# Tuning an antibody against MG376

The target is the uncharacterized protein MG376 from Mycoplasma genitalium.

Target sequence: MLNCVFLEGEIESTKWSHKKTGFLVTIKQKRLFGERSFTDFFVFYANGQLAFELEAYTQKFKTISIEGILRTYLEKRSGIWKTTIEVVKIMKPNSKVMIDYQES

Starting antibody Fv, numbered sequentially along each chain: VH: QVQLVQSGAEVKKPGSSVKVSCKASGGTFSDYYYHWVRQAPGQGLEWMGGILLSEGIIDYNQRFKGRVTITADESTSTAYMELSSLRSEDTAVYYCARPYDPYYPYAAFHYWGQGTLVTVSS VL: DIVMTQTPLSLSVTPGQPASISCRSSQSIVGKYNLNVLHWYLQKPGQSPQLLIYFASIQASGVPDRFSGSGSGTDFTLKISRVEAEDVGVYYCMQTYETPKTFGQGTKLEIK

The two are predicted to dock like this:
Amino acid sequence: MLNCVFLEGEIESTKWSHKKTGFLVTIKQKRLFGERSFTDFFVFYANGQLAFELEAYTQKFKTISIEGILRTYLEKRSGIWKTTIEVVKIMKPNSKVMIDYQES
Amino acid sequence: QVQLVQSGAEVKKPGSSVKVSCKASGGTFSDYYYHWVRQAPGQGLEWMGGILLSEGIIDYNQRFKGRVTITADESTSTAYMELSSLRSEDTAVYYCARPYDPYYPYAAFHYWGQGTLVTVSS
Amino acid sequence: DIVMTQTPLSLSVTPGQPASISCRSSQSIVGKYNLNVLHWYLQKPGQSPQLLIYFASIQASGVPDRFSGSGSGTDFTLKISRVEAEDVGVYYCMQTYETPKTFGQGTKLEIK
């Protein structure tokens, strides 16, 4: 079944989960509609090997592109299902693709 | 900035003890592992043990059969390794090392001291 | 104790040519979430060891892109795509999967 997310943005913050089982990255994206601007904040995470790769990447670069999947968990306190983004792959920039994306 | 500065070279007689110090800067001292690694002349690297003061964890390589005592002093941000009952084969450079991140027992050793030569001779 | 076995123990390489060093563990050193608990160090003549690669494939900060690591389970490889004069020294793999932490015997790299 189809479940895929592609996100790119400026790295806002990072943190490890309590027992270093997961690494969380918050990115921001600025959207412009005429003279108005909106900022979206997205959080994604990775575990294990990819978590350390993600940490290393965020220490070196200010922007990041990822392929991920949507996951859910039940927040026990509220009884509400929450959606999160699990990283599958850190996307490498392609100079042609990056140029076309930035110009759009 | 993380720095590990070790005590100076020592010459010791067989049967005596040596205590090497490692003064650390950068981060909260008690939250990091401090590892000890030795290297005999012309030989490879050998892990001796490590300490994580905040969790009360001290791990030893059993090859040293209780001759190694690893301690730390938070007030001076200094880790110590004491090796007793010295033999000529304990002649080596002794390094302290610290991971990048706190608390993690599986981490690589990112920061290394300059090394302390201990020479054991009669 | 986990034994780490490096091959070759010595390399002589013409500048600009690639080099490859193998490290094999006596048992699997893969943790949760496919974490390969294997690290590579370079000790240049007269210096302390310096970290090159951690968790098998992640390049440490400040390490040139010509250094790369791969492998999983028990078989690991460090590659240098184009050897330079500054790469001279002894290369060590190390596992931190369990106590005692153990190093390979070292691989001495020299310029031909």

All structures and outcomes here are computed predictions of the binding interface, not measurements.

## 1. Heavy-chain D101W

On this prediction, heavy-chain D101W would make binding weaker. The substitution replaces a small acid in CDR-H3 with a large aromatic. Neither version docks convincingly, so the comparison is uncertain and no contacts explain it. The starting design remains the parent.

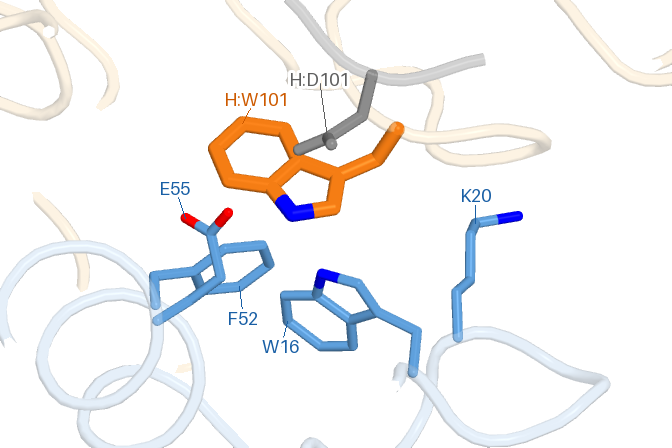
Heavy-chain D101W, with the old side chain gray, the new one orange, and target Trp16, Lys20, Phe52 and Glu55 blue. Only one of the repeated predictions is pictured each time, with dashes for its possible hydrogen bonds; only those that persist from model to model count as bonds in the text.

## 2. Light-chain Y33D

Against the parent, the light-chain Y33D variant wins on predicted affinity. The antibody now settles into a credible pose, with Asp33 in CDR-L1 resting against target Asn47 and forming a backbone-to-backbone hydrogen bond with target Gln49. That bond needs no particular side chain, so aspartate may help indirectly, perhaps by suiting these polar surroundings. This variant becomes the parent.

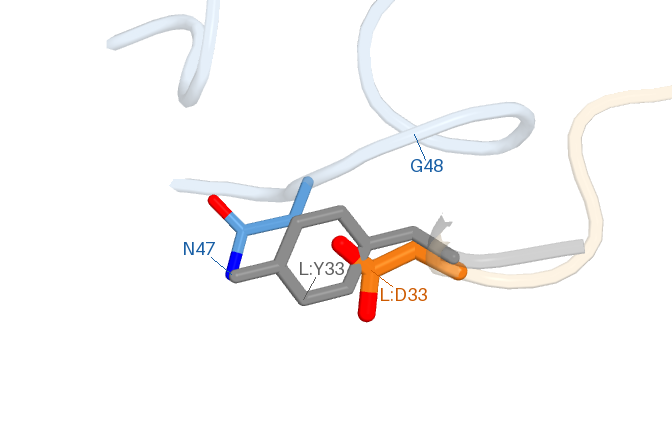
Light-chain Y33D with target Asn47 and Gly48.

## 3. Light-chain N36Q

The light-chain N36Q substitution is predicted to be roughly neutral for affinity. This CDR-L1 residue keeps its backbone hydrogen bond to target Gln49, and the longer glutamine also leans against that residue. The added contact brings no clear benefit, so Asn36 stays.

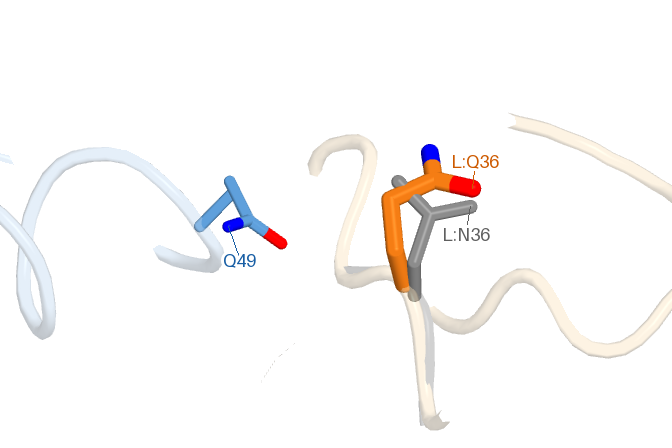
Light-chain N36Q with target Gln49.

## 4. Heavy-chain P102W

Heavy-chain P102W is expected to make binding much weaker. Pro102 in CDR-H3 only grazes target Lys20, yet with tryptophan there the antibody has no dependable pose. The bulky ring may not fit this part of the loop. Proline is kept.

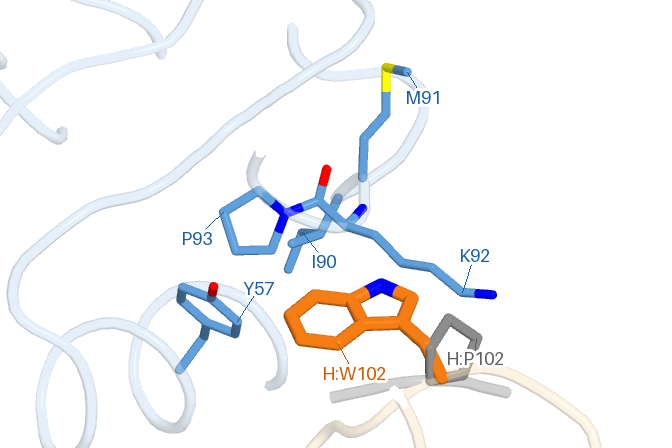
Heavy-chain P102W, with the old binder overlaid on the new pose, and target Tyr57, Ile90, Met91, Lys92 and Pro93.

## 5. Light-chain I58H

Against the parent, the light-chain I58H variant loses heavily on modelled affinity. Ile58 in CDR-L2 lies against target Phe52 and Glu53, and with histidine the docking becomes uncertain. A flat, polar ring is probably a poor replacement for branched hydrocarbon beside the target's phenylalanine.

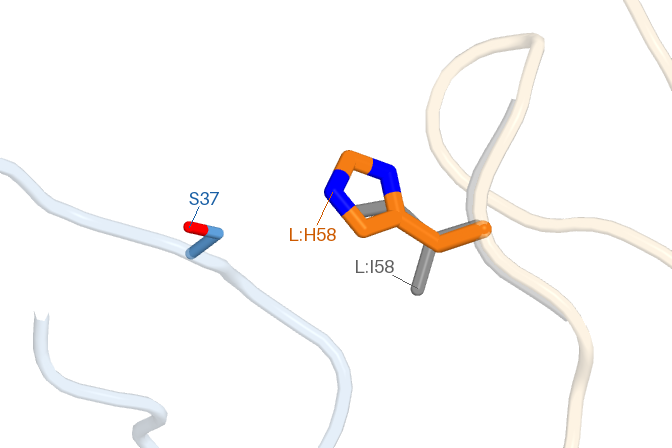
Light-chain I58H, with the old binder overlaid on the new pose, and target Ser37.

## 6. Light-chain I58T

The light-chain I58T substitution sharply reduces predicted affinity. Threonine branches like isoleucine but is shorter and carries a hydroxyl, and again no reliable pose emerges. Both replacements suggest that the contact with target Phe52 and Glu53 needs enough nonpolar surface. Ile58 stays.

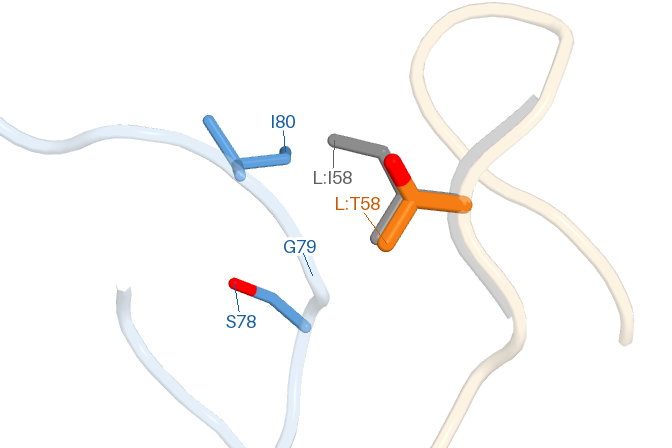
Light-chain I58T, with the old binder overlaid on the new pose, and target Ser78, Gly79 and Ile80.

## 7. Heavy-chain S54K + light-chain G31K

On this prediction, heavy-chain S54K + light-chain G31K would make binding far weaker. Neither Ser54 in CDR-H2 nor Gly31 in CDR-L1 touches the target consistently, but the lysines leave the pose unresolved. Added charge, added bulk or lost glycine flexibility could be responsible, and neither substitution can be singled out. Both are dropped.

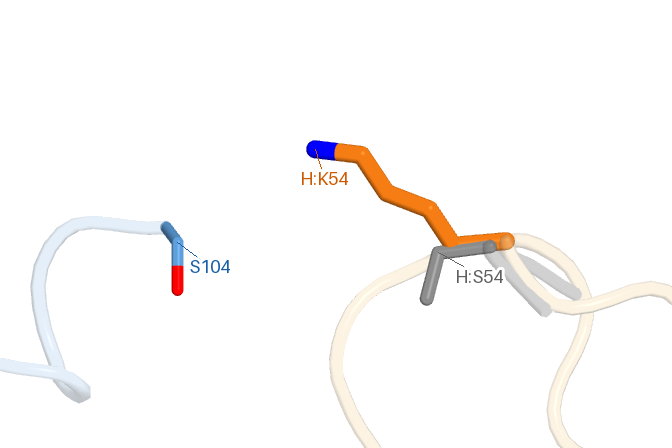
Heavy-chain S54K, with the old binder overlaid on the new pose, and target Ser104.

## 8. Light-chain N34S

Against the parent, the light-chain N34S variant loses on computed affinity. Asparagine and serine at this CDR-L1 position both just brush target Gln49. Elsewhere, heavy-chain Glu55 gains a salt bridge to target Lys19, heavy-chain Tyr100 meets target Gln59, and light-chain Leu35 meets target Gly48. These gains do not explain the loss, and Asn34 stays.

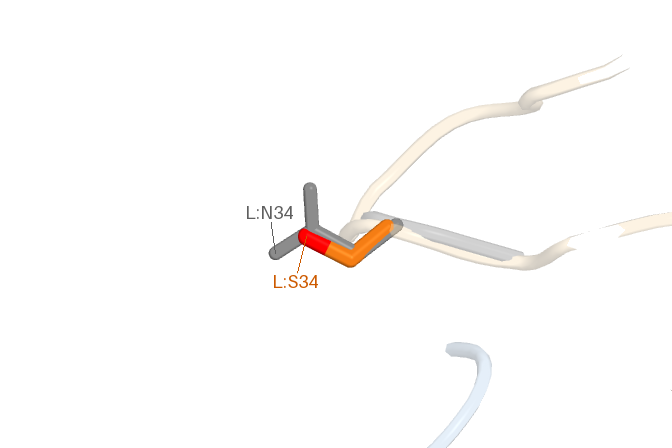
Light-chain N34S, with no target residue near enough to draw.

## 9. Heavy-chain P99T + D101W

The heavy-chain P99T + D101W substitutions enhance predicted affinity. In CDR-H3, position 99 makes no lasting target contact before or after. Asp101 had a salt bridge to target Lys20 but also sat near the like charge of target Glu55. Trp101 instead lies against target Lys20, Phe52 and Glu55, and hydrogen-bonds to that glutamate.

Relieving repulsion and burying more surface plausibly outweigh the lost salt bridge. Still, the credit belongs to the pair: D101W alone fared worse in the starting design, so heavy-chain Thr99 or light-chain Asp33 may provide necessary context. Both substitutions enter the parent.

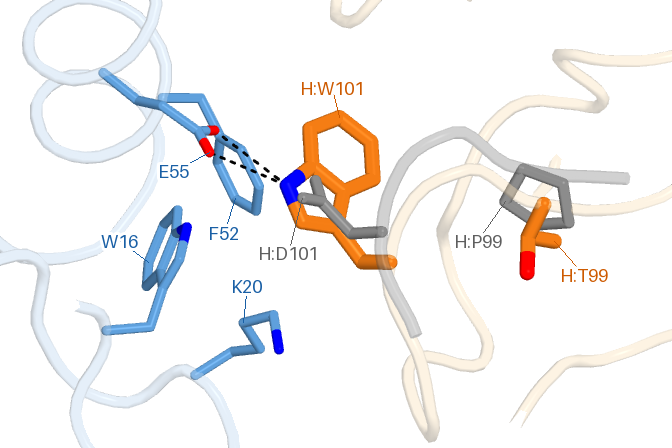
Heavy-chain P99T + D101W with target Trp16, Lys20, Phe52 and Glu55.

## 10. Heavy-chain Y103G

On this prediction, heavy-chain Y103G would make binding stronger. Neither residue at this CDR-H3 position holds a target contact, and light-chain Asp33 loses a contact with target Gly48 gained in the previous variant. The contacts do not explain the improvement, though glycine may let the loop settle more comfortably. Y103G is carried forward.

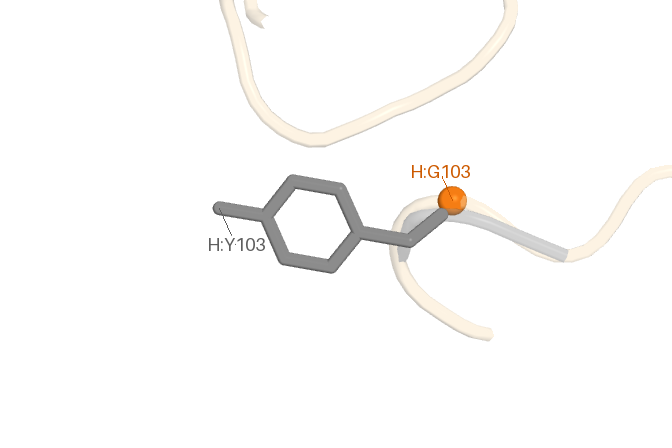
Heavy-chain Y103G, with the old binder overlaid on the new pose and no target residue near enough to draw.

## 11. Heavy-chain P102W + light-chain S57Y

Against the parent, the heavy-chain P102W + light-chain S57Y variant loses badly on predicted affinity. In the parent, Pro102 now makes a backbone hydrogen bond to target Lys20, while Ser57 in CDR-L2 skims target Gln49 and Glu53. The variant cannot be placed with confidence. P102W is a suspect given its earlier result, but the tyrosine's share is unknown. Neither is kept.

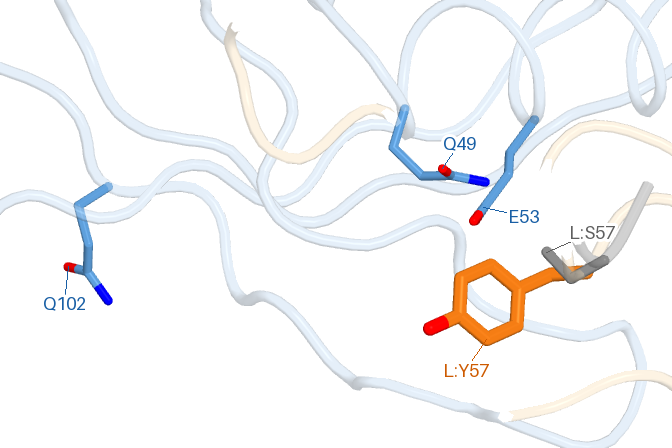
Light-chain S57Y with target Gln49, Glu53 and Gln102.

## 12. Heavy-chain W101D + light-chain D33Y

The heavy-chain W101D + light-chain D33Y substitutions, both returns to starting residues, greatly reduce modelled affinity. In the current parent, Trp101 rests against target Trp16, Phe52 and Glu55 and hydrogen-bonds to the glutamate. Aspartate gives this up, regaining both the salt bridge to target Lys20 and the unfavorable closeness to target Glu55.

Light-chain Tyr33 preserves the contacts with target Asn47 and Gln49 and adds Gly48. Heavy-chain Tyr100 and light-chain Leu35 gain packing against target Gln59 and Gln49, respectively. The contacts point toward position 101 as the costlier change, although this variant does not isolate it. The parent stands.

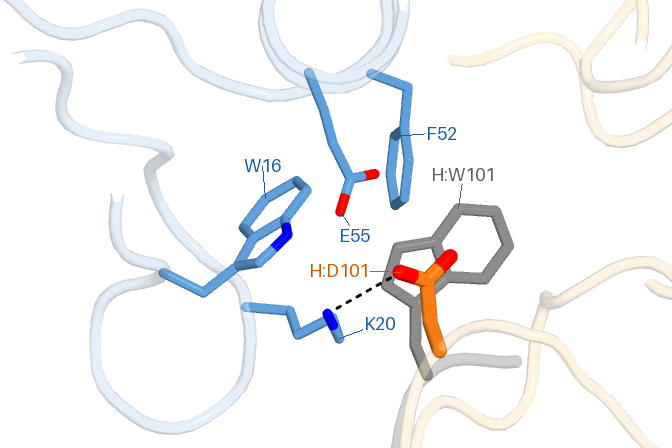
Heavy-chain W101D with target Trp16, Lys20, Phe52 and Glu55.

## 13. Light-chain N34Q

On this prediction, light-chain N34Q would leave binding about the same. Glutamine, like asparagine, makes only glancing contact with target Gln49. Since serine fared worse in an earlier parent, an amide may be useful here. Asn34 is retained.

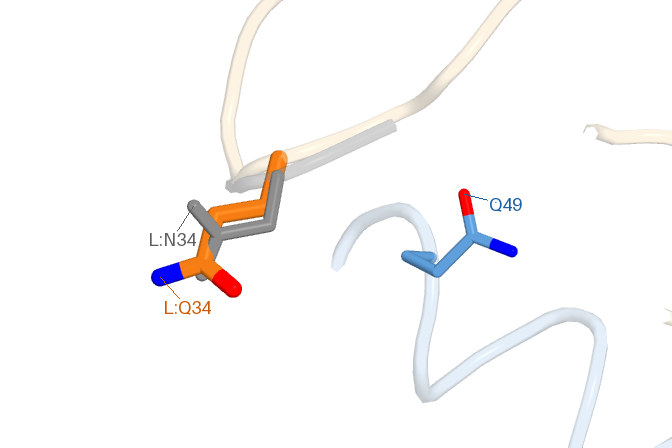
Light-chain N34Q with target Gln49.

## 14. Heavy-chain P102Q

Against the parent, the heavy-chain P102Q variant roughly ties on predicted affinity. The backbone hydrogen bond to target Lys20 gives way to a faint contact at no clear cost. Proline thus seems dispensable, and tryptophan's trouble more likely lies in its bulk. The parent is unchanged.

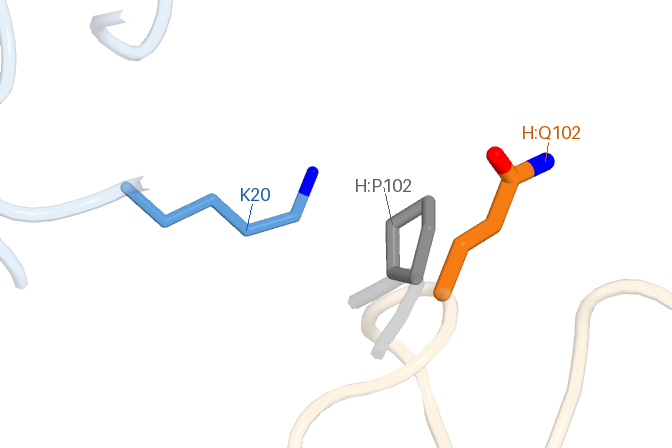
Heavy-chain P102Q with target Lys20.

## What MG376 wants from a binder

The best design is variant 10, carrying heavy-chain P99T + D101W + Y103G and light-chain Y33D. Its predicted binding is far better than the starting design's, with moderate confidence in the modelled interface.

Final sequence: VH: QVQLVQSGAEVKKPGSSVKVSCKASGGTFSDYYYHWVRQAPGQGLEWMGGILLSEGIIDYNQRFKGRVTITADESTSTAYMELSSLRSEDTAVYYCARTYWPGYPYAAFHYWGQGTLVTVSS VL: DIVMTQTPLSLSVTPGQPASISCRSSQSIVGKDNLNVLHWYLQKPGQSPQLLIYFASIQASGVPDRFSGSGSGTDFTLKISRVEAEDVGVYYCMQTYETPKTFGQGTKLEIK

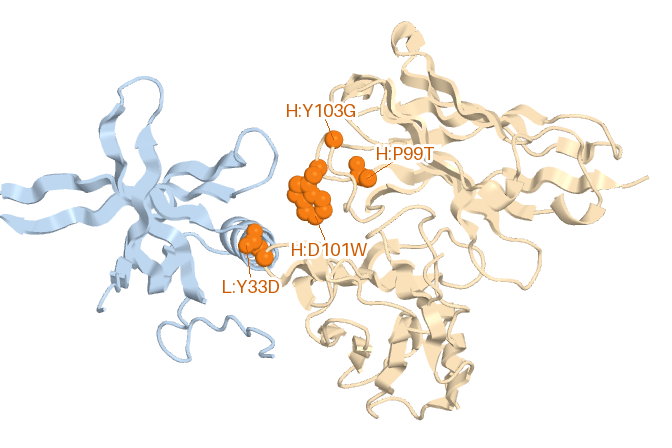
The final complex, with the target pale blue, the binder pale orange, and side chains that differ from the start as orange spheres.

The predictions favor aromatic and aliphatic side chains gathered around target Phe52: heavy-chain Trp101 and Tyr104, and light-chain Leu35, Phe55 and Ile58. Tryptophan, adopted together with heavy-chain Thr99, appears well suited because it also reaches target Trp16 and hydrogen-bonds to target Glu55.

Polar contacts surround this cluster. Light-chain Asp33, Asn36 and Phe55 make backbone hydrogen bonds with target Gln49, while heavy-chain Tyr100 and Pro102 hydrogen-bond to target Gln59 and Lys20, respectively. The predictions also favor aspartate over tyrosine at light-chain 33, an amide at light-chain 34, and glycine over tyrosine at heavy-chain 103.

They argue against polar replacements for light-chain Ile58, tryptophan at heavy-chain 102, and paired lysines at heavy-chain 54 and light-chain 31. Once this interface is established, they also disfavor restoring the acid at heavy-chain 101, beside target Glu55, together with tyrosine at light-chain 33.